Antibody Fv variants against the SurA PpiC domain

The target was the PpiC domain of the chaperone SurA from Colwellia psychrerythraea: VEEVKASHILIKPSIILSDEKAKSLLQGFLNQIDAGEATFEELAKEHSEGPTSVRGGDLGWADPKNYDPAFTEALATMKKGGYHKPFRSSFGWHIIKLED

The starting Fv, with heavy (HC) and light (LC) chains each numbered sequentially: VH: QVQLVQSGAEVKKPGASVKVSCKAFGYDFTYYSIHWVRQAPGQGLEWVGWIDPYNGKTNYAQKFQGRVTMTRDTSISTAYMELSRLRSDDTAVYYCARNLVVDYTPGIWGQGTMVTVSS VL: DIQMTQSPSSVSASVGDRVTIACRASESINSFVNWYQQRPGKAPQLLIYAASTLQSGVPSRFSGSGSGTDFTLTINSLQPEDFATYYCQQSKRLPFTFGGGTKLEIK

Predicted complex (target, then binder):
Amino acid sequence: VEEVKASHILIKPSIILSDEKAKSLLQGFLNQIDAGEATFEELAKEHSEGPTSVRGGDLGWADPKNYDPAFTEALATMKKGGYHKPFRSSFGWHIIKLED
Amino acid sequence: QVQLVQSGAEVKKPGASVKVSCKAFGYDFTYYSIHWVRQAPGQGLEWVGWIDPYNGKTNYAQKFQGRVTMTRDTSISTAYMELSRLRSDDTAVYYCARNLVVDYTPGIWGQGTMVTVSS
Amino acid sequence: DIQMTQSPSSVSASVGDRVTIACRASESINSFVNWYQQRPGKAPQLLIYAASTLQSGVPSRFSGSGSGTDFTLTINSLQPEDFATYYCQQSKRLPFTFGGGTKLEIK
């Protein structure tokens, strides 16, 4: 089994938060991380709307095929240590950090 | 493979308590919430609450607040639901279920535990 | 709490038929609705999440649609193994709530 270790941040669009705004928020998080202004884990705990928020976005080790199809596709494009730009799944908008 | 295995059927008298267990296999237990859902005979599904095994935090439906306690033992990958002051209308199959990878939706279900409350 | 109203409560159909089950929420839940199949004597199984996304391993004859308050589950070309009770469930806000169920019986 080829498992990956990843973390993510989920932002769910709503009546008051458009898809464009959700995508922009996530891109802003990536910019802050790149600038050294915040860590992925801090932003996940503060902003992520998924069940991983309490763990700083940590998904643990998992077979990529166990994720939502859009999430699996995103992982397939990534390199170890990298970040994925904002993308949409059935649950909303995500960014991913691939640790291993 | 991911699997939830529950404790066996229980018969209880009114006023007693019951504690149902749910043991997780095939994944890191602390990474997913465990829901509890019950189903009275011939009836629909009713959400009881959930527990986050990572920190033990719980959320209960108002109907059960004060009578239900959800706990876990991370060393044996097991969640528990205890329901006290049992009444005959608590007779039901009690299910545990694990959320999906990135969402709280109950996705993988245990086989259920029948709890019968009768005089 | 968000009330989920499911209709019909039961339906009889033949193998090969197309069956549609409706679910209405008491307030907008965007697309945060899930559908479960429960065969007699078995635990519920997730079929569809987020209104229209099929869970892994679920046959393509199942589909879901809707947003806001009105949702449907459709089974195209009913098979003998689809004899079961179907539940919708909202996951927008706690407590999670289920529809009353639709029992699908084979003629």

All structures here were computed models, and the binding outcomes were predictions drawn from them rather than measurements.

1. LC Y49S changed a framework tyrosine that hydrogen-bonded to target D68 and lay against target F91. Once it was in the sequence, predicted affinity was far lower, and the start remained the running best. The model gave no reliable placement for this variant. Serine kept a hydroxyl, but probably lacked the reach for D68 and the surface to cover F91.

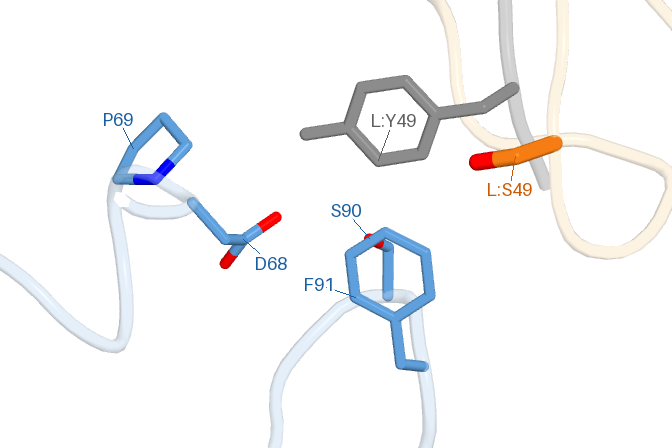
LC Y49S beside target D68, S90 and F91, with the old side chain in gray, the new one in orange and target residues in blue. Each close-up shows one of several predicted models, with close polar atoms joined by dashes; some don't hold up in repeat predictions, and the text doesn't count them.

2. HC L100I + LC A50F altered a CDR-H3 leucine touching target F91 and a CDR-L2 alanine touching target S90. The predicted verdict was severe impairment relative to the start. No convincing complex emerged. A phenyl ring may have been too large for the alanine's space, though the branching of isoleucine could also have hurt.

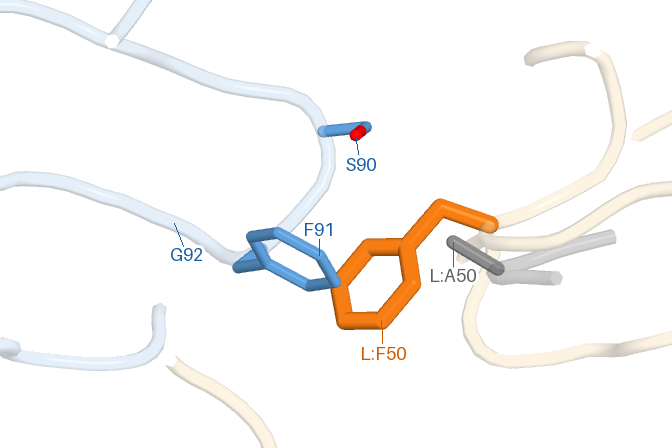
LC A50F near target S90, F91 and G92.

3. HC V102N + HC D103M replaced two CDR-H3 residues. The valine sat among target H8, F71, F91 and H94, while the aspartate formed a salt bridge with target K12 and touched F91. The takeaway was that modelled binding deteriorated sharply against the start. The binding geometry became uncertain. Putting an amide in an aromatic pocket and removing a charge pair were both plausible costs.

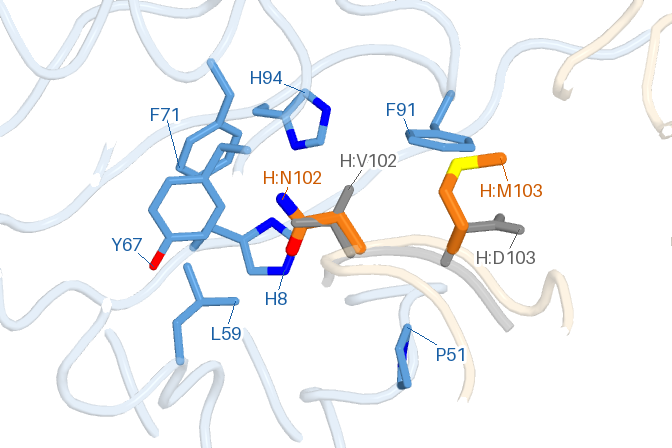
HC V102N + HC D103M, overlaid on the earlier design's pose, among target H8, F71, F91 and H94.

4. HC V101I + LC Y49R enlarged the CDR-H3 valine resting on target Y67 and replaced the tyrosine next to target D68 and F91. Under this pair, predicted binding was far worse than for the start. The Fv could not be placed with confidence. Arginine could in principle pair with D68, so the result hinted that the tyrosine ring mattered, although the isoleucine might have shared the blame.

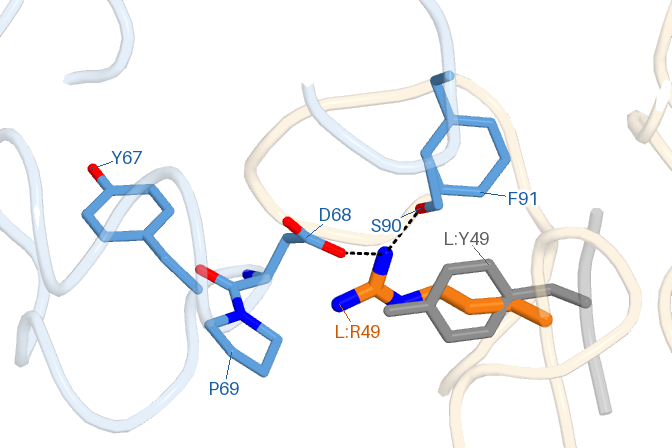
LC Y49R with target Y67, D68 and F91.

5. HC Y31I + HC V102T changed the pocket valine and a CDR-H1 tyrosine. That tyrosine lay across target R55, D58, L59 and G60, with a hydrogen bond to D58 and a backbone one to R55. With both mutations in, computed affinity fell far below that of the start. There was no trustworthy pose to inspect. Threonine resembles valine in shape but brings a hydroxyl that is costly to bury, and isoleucine lacks tyrosine's flat face, so either could have been responsible.

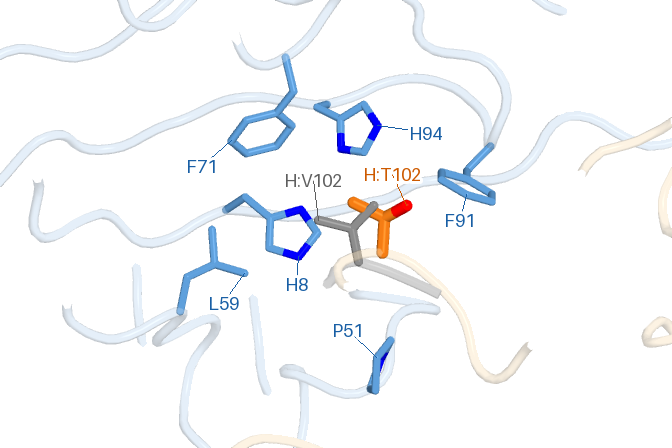
HC V102T, superimposed on the earlier design's pose, near target H8, F71, F91 and H94.

6. HC S33L + HC V102L changed a CDR-H1 serine with no consistent target contact and the valine among target H8, F71, F91 and H94. The computed verdict was improvement, and this became the running best. HC L102 contacted target L59, Y67, F71 and F91, HC L33 grazed target P51, and HC Y104 gained a hydrogen bond to the target G50 backbone. Leucine probably filled the pocket more fully, but neither mutation was tested alone.

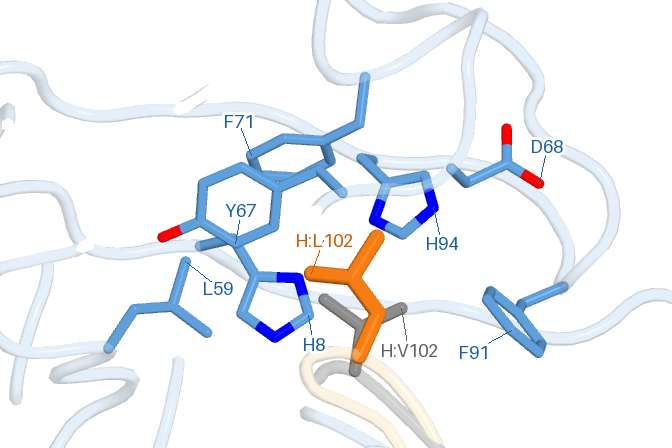
HC V102L among target L59, Y67, F71 and F91.

7. LC N30S + LC F32N altered CDR-L1, where the asparagine brushed target P13, S14 and I15 and the phenylalanine leaned on target K12. The upshot was that predicted binding deteriorated against the running best. LC S30 held no lasting contact, and LC N32 only just reached K12. An aromatic ring can cover the hydrocarbon stretch of a lysine, and losing that cover was a likely contributor.

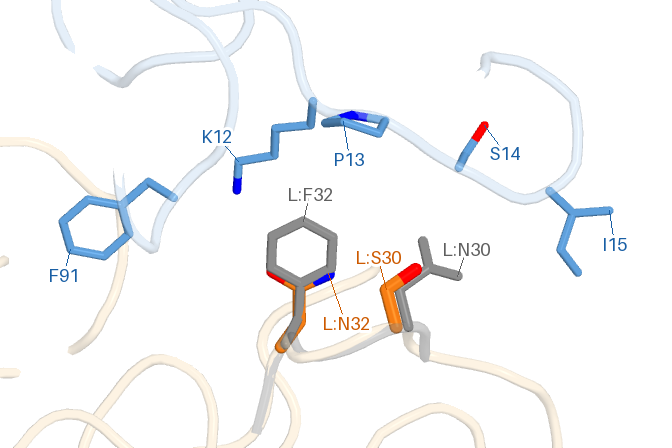
LC N30S + LC F32N alongside target K12, P13, S14 and I15.

8. HC N55F + LC S28F put rings at two peripheral positions, in CDR-H2 and CDR-L1, that lightly touched target V54 and I15 respectively. Under these mutations, modelled binding was worse than for the running best. Each phenylalanine did settle against its target neighbour, so the contacts did not explain the loss.

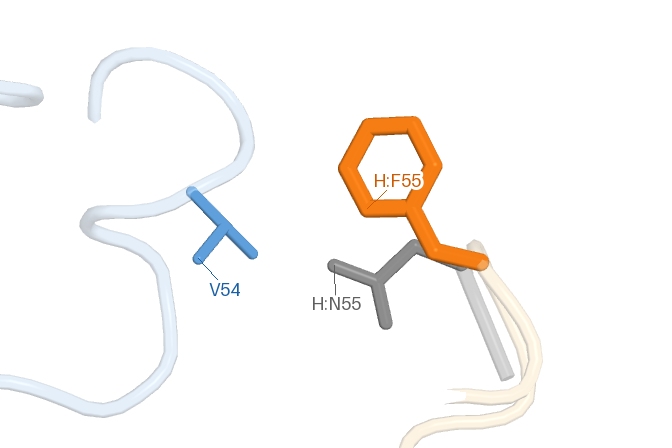
HC N55F next to target V54.

9. HC V101L changed only the valine that now contacted target N66 and Y67. Once leucine was there, predicted affinity was much higher, and the variant became the running best. Its partners were still N66 and Y67. The longer side chain may have fitted them more closely, or removing the branch next to the backbone may have eased the loop's conformation.

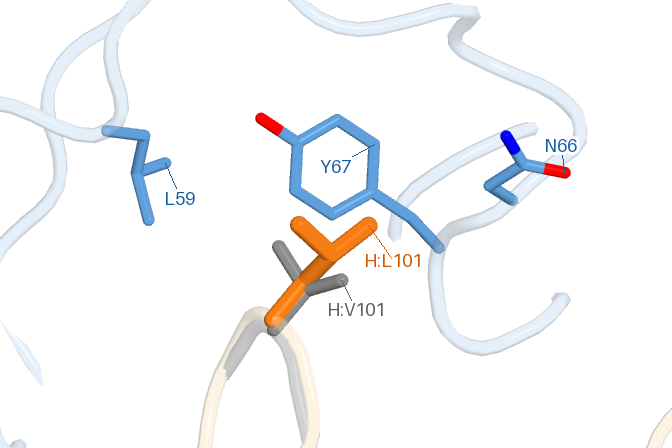
HC V101L beside target L59, N66 and Y67.

10. HC Y54E + HC L102I replaced a CDR-H2 tyrosine lying on target R55 and the leucine surrounded by target H8, L59, Y67, F71 and F91. The predicted verdict was heavy impairment relative to the running best. The model did not settle on a dependable complex. Glutamate offered R55 an opposite charge but removed a broad packing surface, while isoleucine reshaped the pocket contact, and this pair alone could not separate those effects.

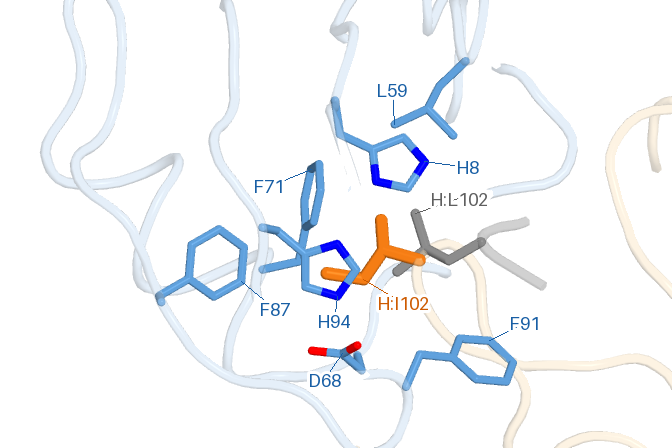
HC L102I among target H8, L59, F71 and F91.

11. HC L102S put a small polar residue in place of the leucine contacting target H8, L59, Y67, F71 and F91. The takeaway was a steep drop in expected binding from the running best. Serine made only glancing contacts around the pocket, and HC D103 lost its salt bridge to target K12. Hydrophobic bulk here apparently both filled the cavity and held the neighbouring aspartate in position.

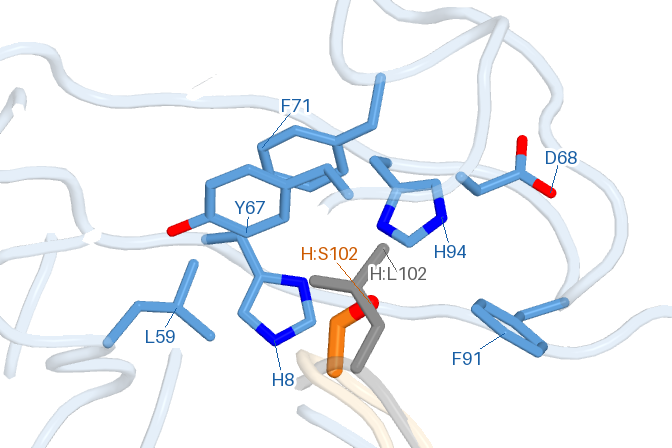
HC L102S with target H8, L59, Y67, F71 and F91.

12. HC Y104G removed the CDR-H3 ring that covered target G50 and P51. Under this mutation, computed binding was far worse than for the running best. No well-defined pose remained. Aromatic rings sit well on proline and on the exposed backbone of glycine, so the mutation probably cost that packing and may also have loosened the loop.

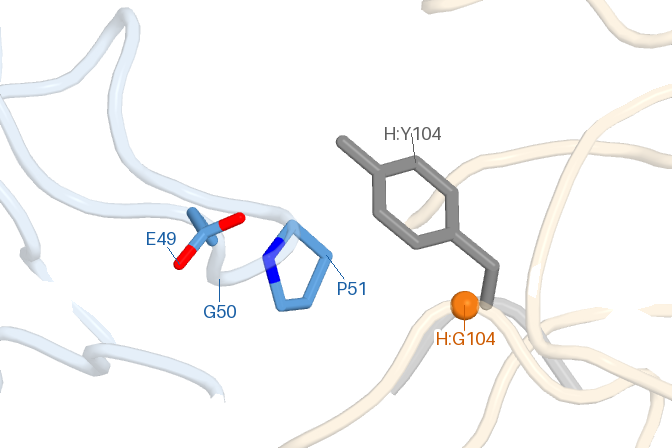
HC Y104G by target E49, G50 and P51.

13. HC L101P + HC L102I changed the leucine on target N66 and Y67 together with the pocket leucine. With both in the sequence, predicted affinity was essentially unchanged, and the running best stayed. HC P101 touched only Y67, while HC I102 kept the same pocket partners as leucine. Isoleucine was therefore tolerated, at least beside proline, which pointed toward HC Y54E as the main problem in variant 10.

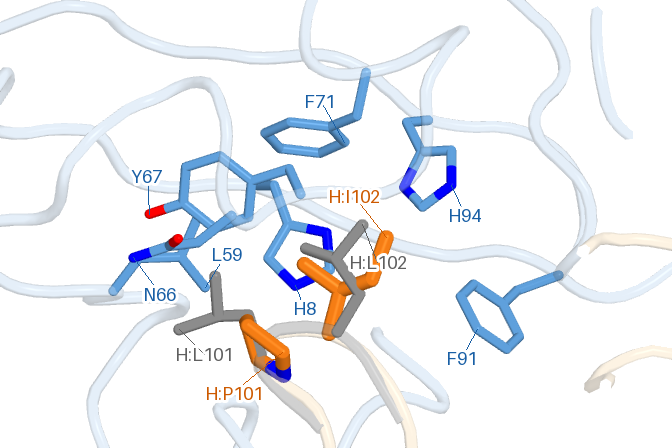
HC L101P + HC L102I near target N66, Y67, F71 and F91.

14. HC Y54D swapped the tyrosine on target R55 for a short acidic residue. The modelled verdict was major impairment against the running best. Aspartate still touched R55 but formed no salt bridge. Together with variant 10, this suggested that the arginine was better served by an aromatic face, perhaps through a cation-pi interaction, than by a nearby negative charge.

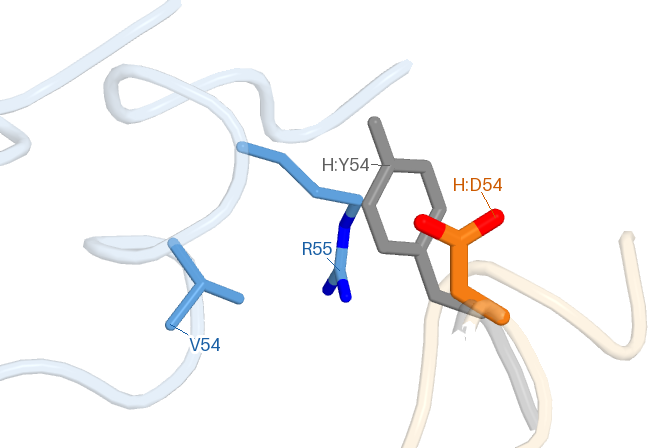
HC Y54D beside target V54 and R55.

15. HC Y31F took the hydroxyl off the tyrosine that spanned target R55, D58, L59 and G60 and hydrogen-bonded to D58. In short, predicted binding deteriorated relative to the running best. Phenylalanine preserved the packing and the backbone hydrogen bond to R55, but the bond to D58 was gone, making it the likeliest cause.

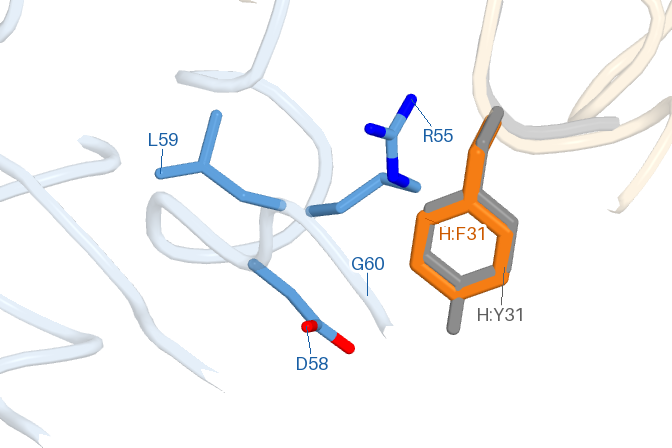
HC Y31F against target R55, D58, L59 and G60.

16. HC L101P + LC V33L changed the leucine on target N66 and Y67 and a CDR-L1 valine with no persistent target contact. Under this pair, predicted binding was better, and it became the running best. HC P101 rested on Y67, and LC L33 still made no regular contact, so the contacts did not account for the gain. Proline may have stiffened CDR-H3, or the light-chain leucine may have adjusted internal packing. Since the proline also appeared in the neutral variant 13, it could not be given the credit.

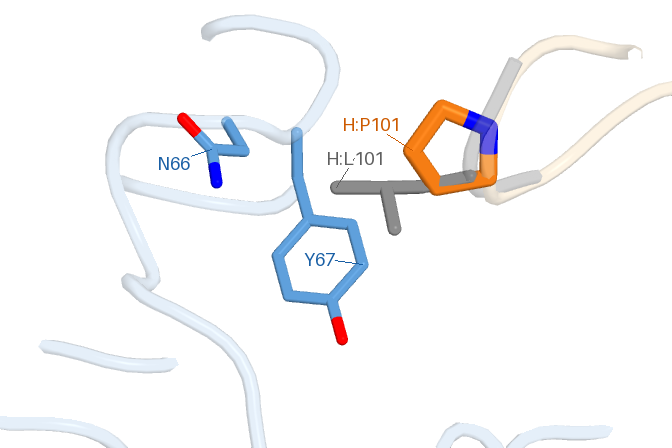
HC L101P next to target N66 and Y67.

The overall best was variant 16, which carried HC S33L + HC V101P + HC V102L + LC V33L and was predicted to bind far better than the start, with a confidently modelled interface: VH: QVQLVQSGAEVKKPGASVKVSCKAFGYDFTYYLIHWVRQAPGQGLEWVGWIDPYNGKTNYAQKFQGRVTMTRDTSISTAYMELSRLRSDDTAVYYCARNLPLDYTPGIWGQGTMVTVSS VL: DIQMTQSPSSVSASVGDRVTIACRASESINSFLNWYQQRPGKAPQLLIYAASTLQSGVPSRFSGSGSGTDFTLTINSLQPEDFATYYCQQSKRLPFTFGGGTKLEIK

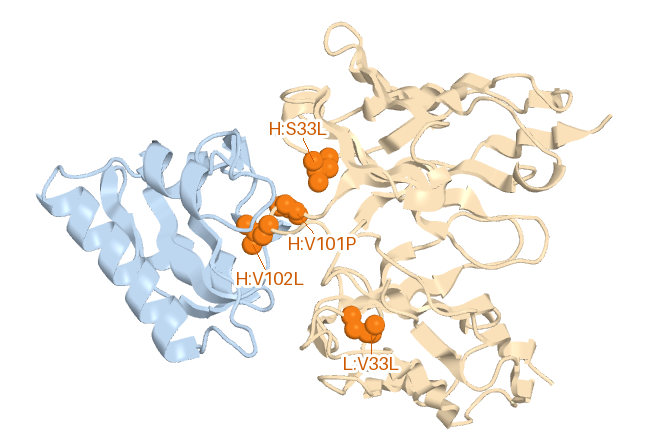
The whole final complex, with the target in pale blue, the binder in pale orange and side chains that differ from the start as orange spheres.

For this target, the predictions favored a CDR-H3 with a hydrophobic side chain at HC 102, in the pocket formed by target H8, L59, Y67, F71 and F91. Leucine served there, as did isoleucine beside proline. At HC 101 they favored leucine or, in the combinations tried, proline against target Y67. The rest of that loop supplied HC L100 on target F91, an acidic HC D103 for target K12, and the HC Y104 ring over target G50 and P51.

Around this core, the models favored keeping the existing aromatics: HC Y31 with its hydroxyl for target D58, HC Y54 on target R55, LC Y49 on target D68 and F91, and probably LC F32 on target K12. Target S90 was met by a small LC A50 and a hydrogen bond from LC T53.

The predictions argued against polar residues in the pocket, acids in place of HC Y54, and trimming the contact rings to small side chains. Extra phenylalanines at the rim, tried as a pair, added contact yet lowered predicted binding.